The starting design is a 72-residue helical minibinder that lays its first and third helices against a dinitrogenase iron-molybdenum cofactor biosynthesis domain-containing protein from Lachnospiraceae. Every structure and every effect on binding described here is a computed prediction, not a measurement.

Target sequence: MIIAVTYDPDNKEVFQHFEETRFFKLYNIEKNVIIDSSVASTDGQGHCALAGILRRIGVNAVICGDIEDNALVTLAQLGIRVFDGVYGSCDEAAEQFAKGNLDCCESTANCDMEEARLA

Starting design: SEEEEAFIEYLLAALERFESLSEEELEELFAEAAERFEEFEERNGGNAGFADFAFHIFRFRFRSAMRRKQNQ

The two are predicted to dock like this:
């Protein structure tokens, strides 16, 4: 399983503005264990193009901070699970995901978006 | 860019072959892909854009496939 966390290289924390992220930290997870990680860059543009690339190369989930509804819907329609509202260390967020401790949107698509609409 | 998109398409086509290839064939395919990525980086002054992102994922997939084949 491959996940992508929006990455701030200055402090190694989850970058809070999904649409502006210039880096992702990528994690390869097998059997609840992170077996590989690396930081990859983007050009910082074309978030629709990014979503398409994520789907095409098989990223299963995205961990991020704040994300616009349009980007969230786009990722969800492509079958990419989104764990938004995450802050702090990227490595810790990925570890929590690997352990199954980031499951707010796991059972329902776009759980934050559904909650916002119901509220 | 067109060159960036062409490289990503190359990686995607290669990924579809991973399950059918032998361990030795897969190592050869990865070596070819790594050479093409290095050439792409050099042509673009070290800035690979989305090709960098795609190659990192490609390498993860390669390592996972190698582990599966070695565990047979």
């Amino acid at each position: 399983m491959i996940i992508a966390v929006t990455y701030d290289p200055d402090n190694k924390e989850v970058f809070q503005h999904f649409e502006e992220t210039r880096f992702f930290k990528l994690y390869n997870i097998e059997k609840n264990v992170i077996i590989d990680s690396s930081v990859a860059s983007t050009d910082g543009q074309g978030h629709c193009a990014l979503a398409g690339i994520l789907r095409r190369i098989g990223v299963n989930a995205v961990i991020c901070g704040d994300i616009e509804d349009n980007a969230l819907v786009t990722l969800a329609q492509l079958g990419i699970r989104v764990f938004d509202g995450v802050y702090g260390s990227c490595d810790e967020a990925a570890e929590q995901f690997a352990k199954g401790n980031l499951d707010c949107c796991e059972s329902t698509a776009n759980c934050d978006m559904e909650e916002a609409r119901l509220a | 860019s067109e060159e960036e998109e062409a490289f990503i398409e190359y990686l995607l086509a290669a990924l579809e072959r991973f399950e059918s290839l032998s361990e030795e064939e897969l190592e050869e395919l990865f070596a070819e892909a790594a050479e093409r990525f290095e050439e792409f980086e050099e042509r673009n002054g070290g800035n690979a854009g989305f090709a960098d992102f795609a190659f990192h994922i490609f390498r993860f997939r390669f390592r996972s496939a190698m582990r599966r084949k070695q565990n047979q």

Helix 3 supplies most of the interface. Its F50, F53, I57 and F60 cover a largely hydrophobic stretch of the target, running from helix residues L50, I53 and L54 to strand residues F24, L26 and I2. Along the edge, binder D52, H56, R61 and S64 form hydrogen bonds, and binder R63 pairs with target D36. On helix 1, E5 and E9 form salt bridges with target R56, while L12 rests against target R56 and I57.

Trial 1 makes the change F60A, which is predicted to weaken binding. The phenylalanine on helix 3 spreads across the target's strands, touching I2, L26, Y27, N28, D36 and S37. Alanine reaches only target I2 and N28, and a new backbone hydrogen bond to N28 apparently cannot make up for the lost coverage. The starting design remains the parent, the best design so far, on which each new change is made.

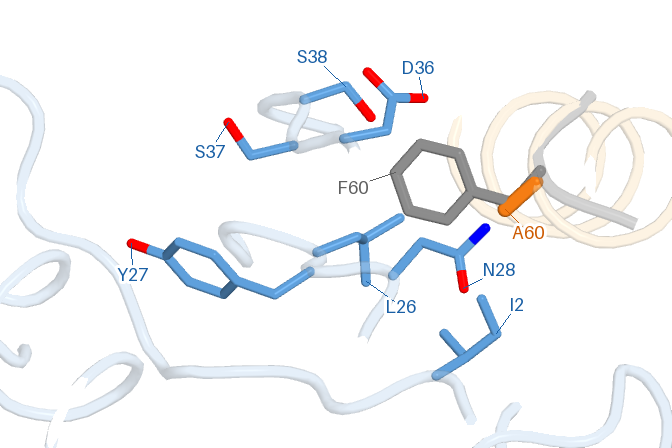
Binder F60A is shown among target I2, L26, N28 and D36, with the old side chain gray, the new one orange and target residues blue. These views use one predicted model apiece and draw its polar contacts as dashes; some don't hold up in repeat predictions, and the text doesn't count them.

In trial 2, F50Y leaves computed binding about the same. Tyrosine keeps the contacts with target T42, L50 and I53, trades D43 for Q45, and hydrogen-bonds to the backbone of target Q45 and G46. Elsewhere, binder R61 loses its bond to target G58, so gains and losses may cancel.

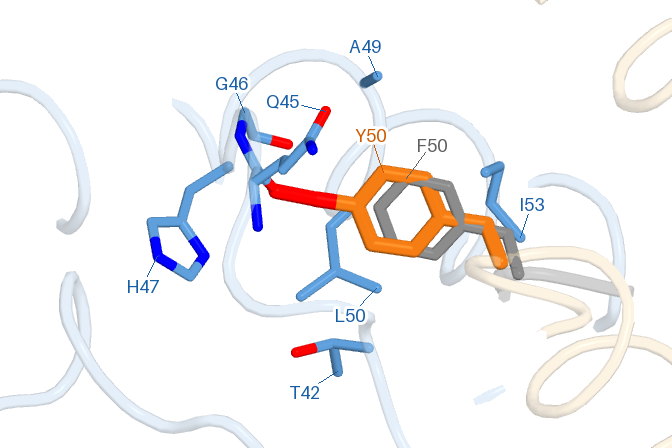
Binder F50Y is shown with target T42, Q45, G46, L50 and I53.

Trial 3 combines A13R, F50Y and S64A, with no appreciable effect on predicted affinity. Binder position 13 has no lasting contact with the target as either residue. The tyrosine again bonds to the backbone of target Q45, while alanine at 64 gives up the serine's hydrogen bond to target N28. None of these changes is kept.

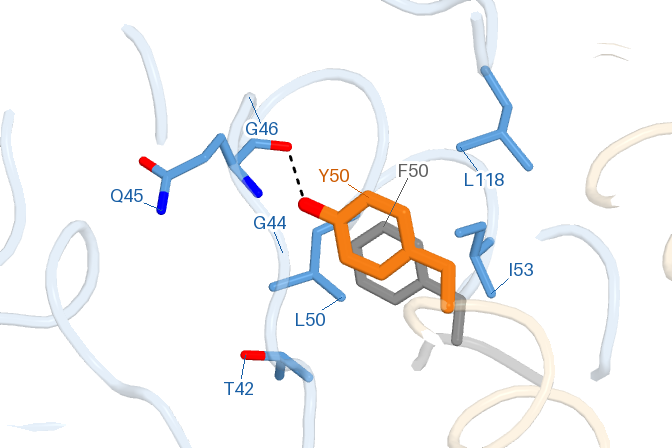
Binder F50Y appears beside target T42, G44, Q45, L50 and I53.

Trial 4 brings E5D, L12G and F50Q, which together are expected to enhance affinity. The shorter D5 loses the salt bridge to target R56, and G12 only grazes target R56 and I57, where leucine had packed. Other helix 1 residues take over: I8 meets target R56, L15 meets target I57, and E16 pairs with target R56. Removing the leucine may let the helix settle differently against this ridge. On helix 3, Q50 lies against target Q45, A49 and I53, giving up the phenylalanine's contacts with T42, D43 and L50. No single change can be credited, and all three go into the new parent.

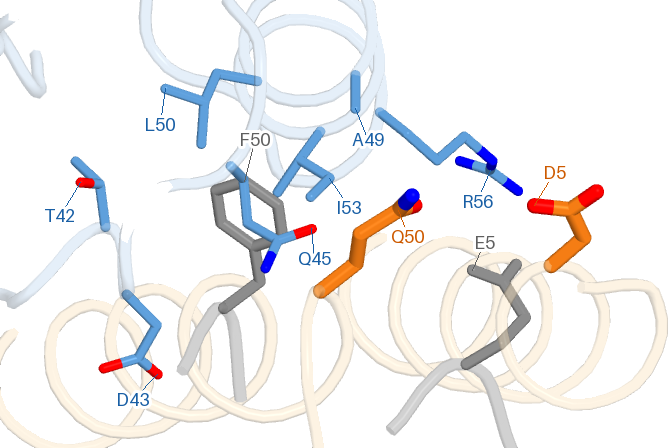
Binder F50Q and E5D are shown with target Q45, A49, I53 and R56.

With N47K in trial 5, computed binding holds steady. Neither asparagine nor lysine at this binder loop position engages the target consistently, and the parent stays as it is.

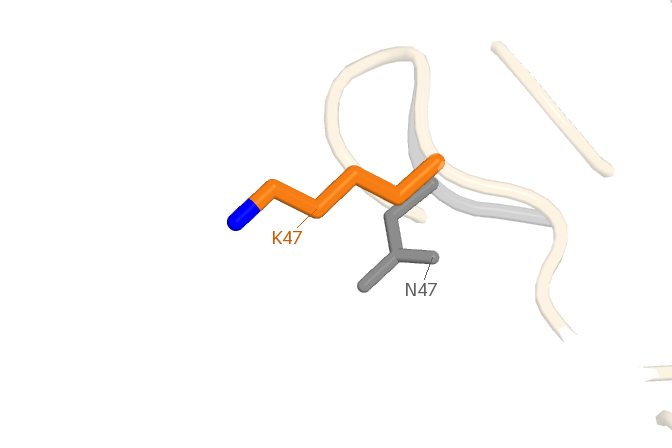
Binder N47K is shown, with no target residue near enough to draw.

Trial 6 applies E9A, F58H and R61Y, a set that is expected to hurt binding. Alanine removes the salt bridge from binder position 9 to target R56, and the one from binder E16 also goes, although binder D5 gains one. Position 58 only brushes target I57 before and after. Y61 keeps the arginine's contact with target I2 and adds packing on target I57 and G58. Poorer charge pairing around R56 is a plausible cause, but the changes are not tested separately.

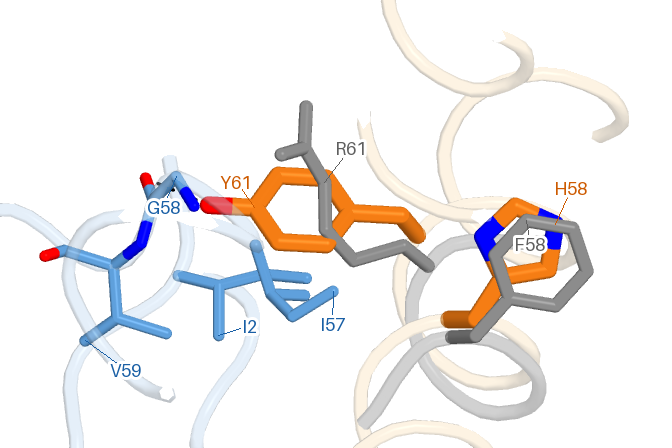
Binder R61Y and F58H are drawn with target I2, I57, G58 and V59.

F53A, F58E and R61E follow in trial 7, and computed binding goes down sharply. The variant has no reliable placement on the target, so only the parent's contacts offer clues. There, binder F53 sits among target F24, A40, T42, L50, I53 and L54, and binder R61 touches target I2. Alanine would leave the hydrophobic hollow unfilled, and the glutamates would bring negative charge near nonpolar surface. Either could contribute.

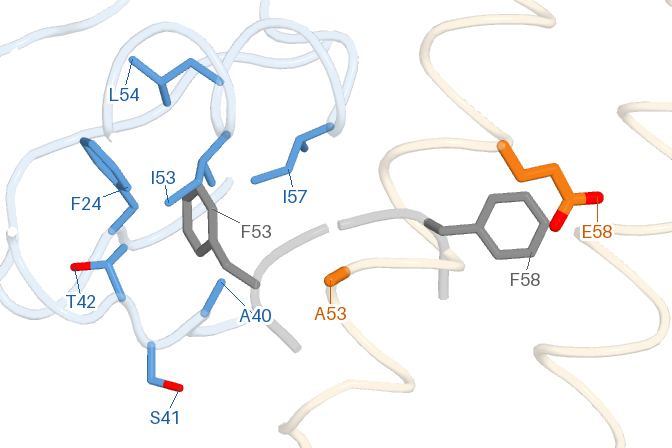
Binder F53A and F58E are shown with target F24, A40, I53, L54 and I57.

Trial 8 tests F60L, which is expected to reduce affinity. Leucine holds on to target L26, D36 and S38 but no longer reaches I2, Y27, N28 or S37. Binder D52 gains hydrogen bonds to target S41, but binder H56 loses its bond to target S38, and binder E4 comes close to the like-charged target D43. The cost may lie in these wider shifts as well as in the smaller side chain. The parent keeps F60.

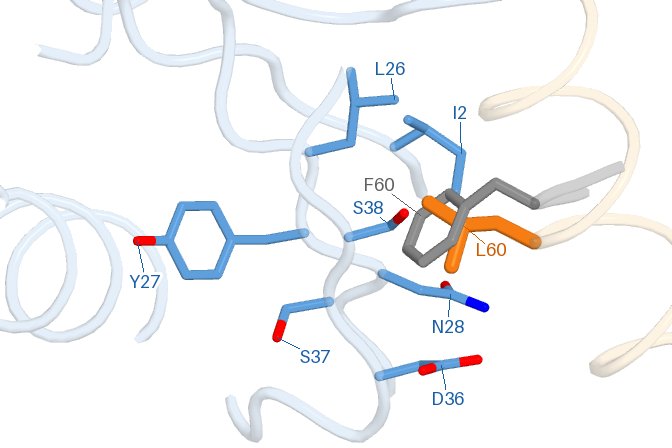
Binder F60L is shown against target I2, L26, N28, D36 and S38.

Trial 10's predecessor, trial 9, introduces I8F, D52Y and I57D, and is predicted to weaken binding greatly. No dependable bound arrangement emerges. In the parent, binder I8 lies against target I53 and R56, binder D52 is near target D43, and binder I57 nestles among target L26, I57 and V59. Burying an aspartate in that last, hydrophobic site is a likely problem, though the new aromatic rings may also fit poorly.

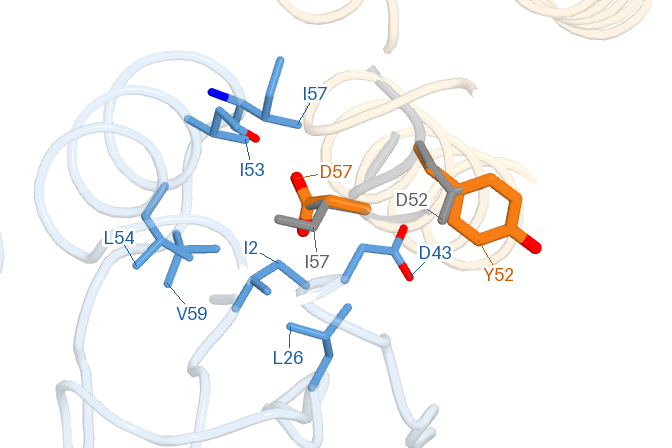
Binder D52Y and I57D are overlaid on the parent's pose, with target L26, D43, I57 and V59.

In trial 10, E4R makes computed binding go up. Neither residue at this helix 1 position holds a steady contact with the target, so the effect seems indirect. Binder I8 gains contact with target I57, binder D52 no longer sits close to the like-charged target D43, and binder R63 loses a bond to the backbone of target S37. Replacing an acid with a base may suit the neighborhood of D43. The change is carried forward.

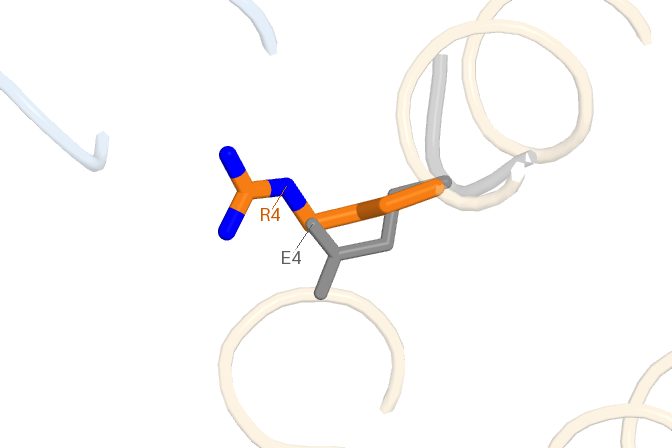
Binder E4R is shown, with no target residue within drawing range.

Trial 11 repeats F60L on this new parent, where it is predicted to strengthen binding. Leucine contacts target I2, L26, D36 and S37, dropping the ring's contacts with Y27, N28 and S38. Unlike in trial 8, it still reaches target I2, binder H56 keeps its hydrogen bond, and there is no binder E4 to approach target D43. These differences may explain the reversal, though the contacts do not show why leucine should surpass phenylalanine. L60 joins the parent.

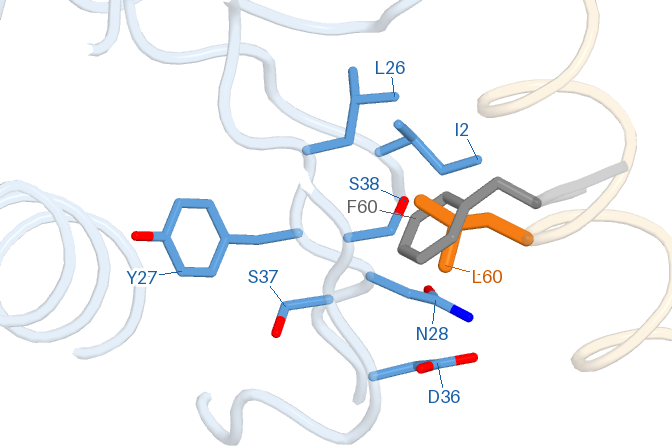
Binder F60L appears with target I2, L26, Y27, D36 and S37.

L60R, in trial 12, is expected to reduce affinity severely. The variant cannot be placed on the target with confidence. A long, charged side chain is probably a poor match for target I2 and L26, which the leucine covers, even with the acidic D36 nearby.

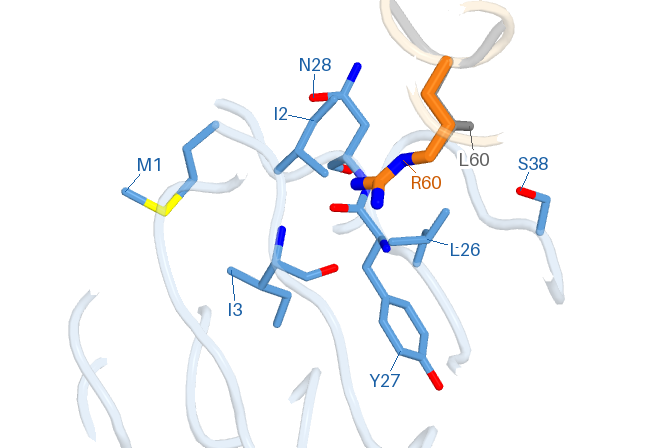
Binder L60R is overlaid on the parent's pose, with target I2, L26, Y27 and N28.

Trial 13 returns to N47K, and predicted affinity is essentially unchanged. The binder loop residue again forms no persistent contact in either form, so the asparagine stays.

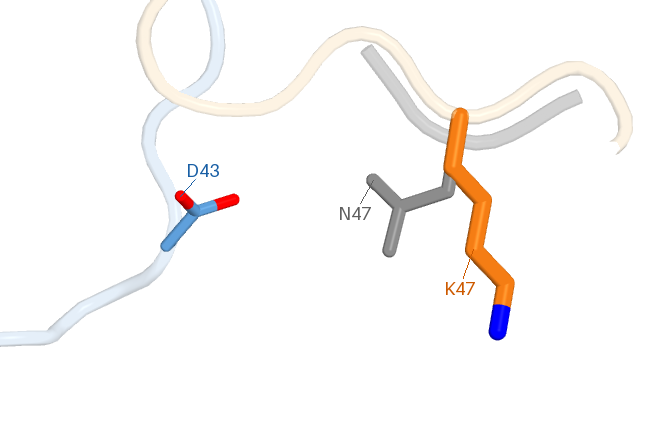
Binder N47K is shown with target D43.

Trial 14 makes Q50Y, which is expected neither to help nor to hurt. Tyrosine preserves the glutamine's contacts with target T42, D43, A49 and I53, along with the backbone hydrogen bond to D43, and adds target L50. Meanwhile binder F53 loses touch with target T42, and binder R67 with target I35. An aromatic ring seems to offer no net benefit here, and Q50 is retained.

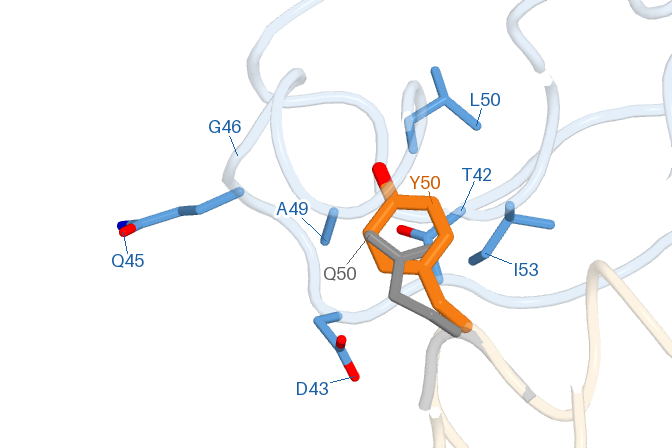
Binder Q50Y is drawn among target T42, D43, A49, L50 and I53.

With G12V in trial 15, computed binding goes down steeply. Valine, like glycine, hardly touches target R56 and I57, but its neighbors suffer. Binder I8 loses its packing on target R56, binder L11 comes off target I57, and the salt bridge from binder E16 to target R56 breaks. The branched side chain probably keeps helix 1 from seating closely.

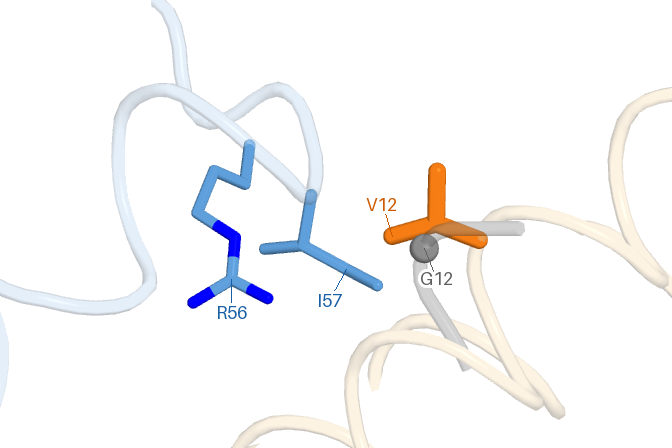
Binder G12V is shown beside target R56 and I57.

Trial 16 tries L60A, which is predicted to weaken binding. Alanine keeps only target I2, losing L26, D36 and S37, and binder H56 loses its hydrogen bond to target S38. As in trial 1, a methyl group appears too small to cover these strands.

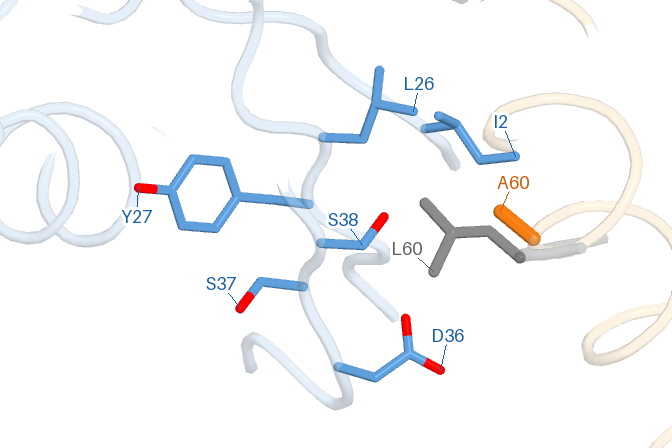
Binder L60A is shown with target I2, L26, D36, S37 and S38.

G12S, in trial 17, is expected to hurt binding badly. Serine makes only the same glancing contact as glycine, yet binder L11 again leaves target I57, and binder E16 again parts from target R56. Since a small polar residue shares this effect with valine, the likely issue is room for a side chain in this seating of helix 1. The parent keeps G12.

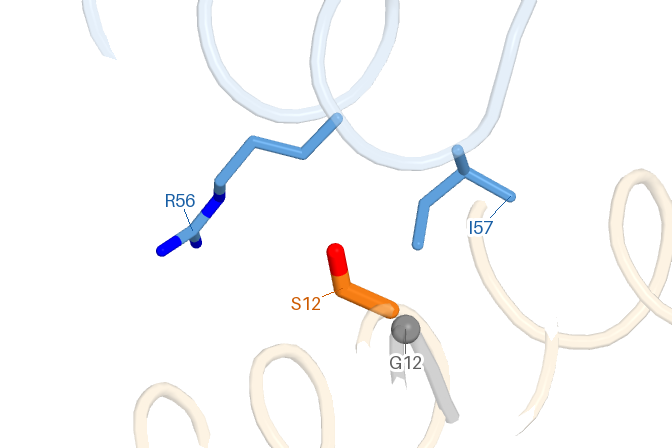
Binder G12S appears next to target R56 and I57.

Trial 18 combines I8Q, L15M and E16Y, and a large drop in affinity is predicted. The variant finds no trustworthy position on the target. In the parent, binder I8 covers target I53, R56 and I57, binder L15 touches target I57, and binder E16 pairs with target R56. The changes make one hydrophobic contact polar, reshape another and remove a charge partner, but their separate shares are unknown.

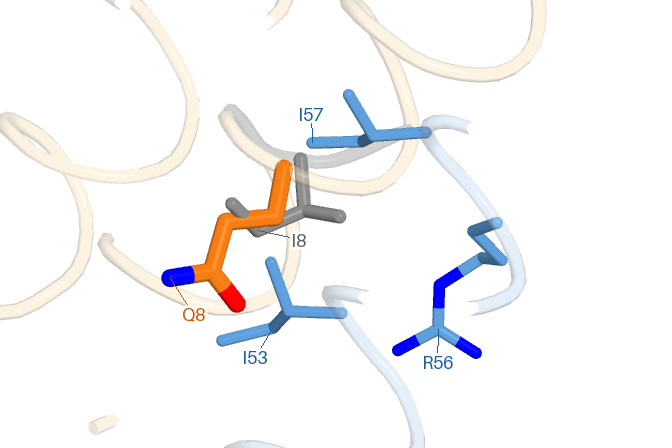
Binder I8Q is shown with target I53, R56 and I57.

The best design overall is the one from trial 11, carrying E4R, E5D, L12G, F50Q and F60L. Its interface is modelled with confidence, and it is predicted to bind far more strongly than the starting design.

Final design: SEERDAFIEYLGAALERFESLSEEELEELFAEAAERFEEFEERNGGNAGQADFAFHIFRLRFRSAMRRKQNQ

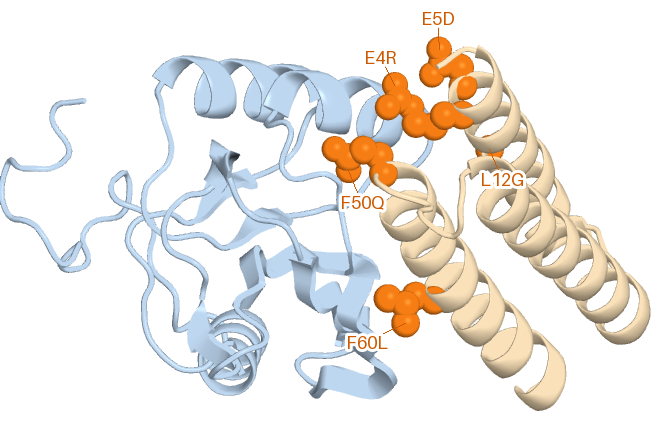
The whole final complex is shown with the target pale blue, the binder pale orange and the side chains that differ from the start as orange spheres.

The predictions favor a hydrophobic core on binder helix 3: F53 against target F24, L50, I53 and L54, binder I57 against target L26, I57 and V59, and a sizeable nonpolar residue at 60 over target I2 and L26. Leucine is preferred at 60 when the binder has R4, and phenylalanine when it has E4. A polar border accompanies this core, with binder D52, H56 and R61 bonding to target S41, S38 and G58 respectively, and binder R63 and R67 pairing with target D36.

On helix 1, they favor glycine at 12, nonpolar I8, L11 and L15 around target I57, acidic E9 and E16 beside target R56, and arginine over glutamate at 4. Binder position 50 accepts glutamine or an aromatic ring, and 47 is indifferent to lysine. The changes to avoid are valine or serine at 12 and alanine or arginine at 60. Combined changes also suggest, less directly, that the binder should not shrink F53, put a charge at 57, make position 8 polar or shed the acids that face target R56.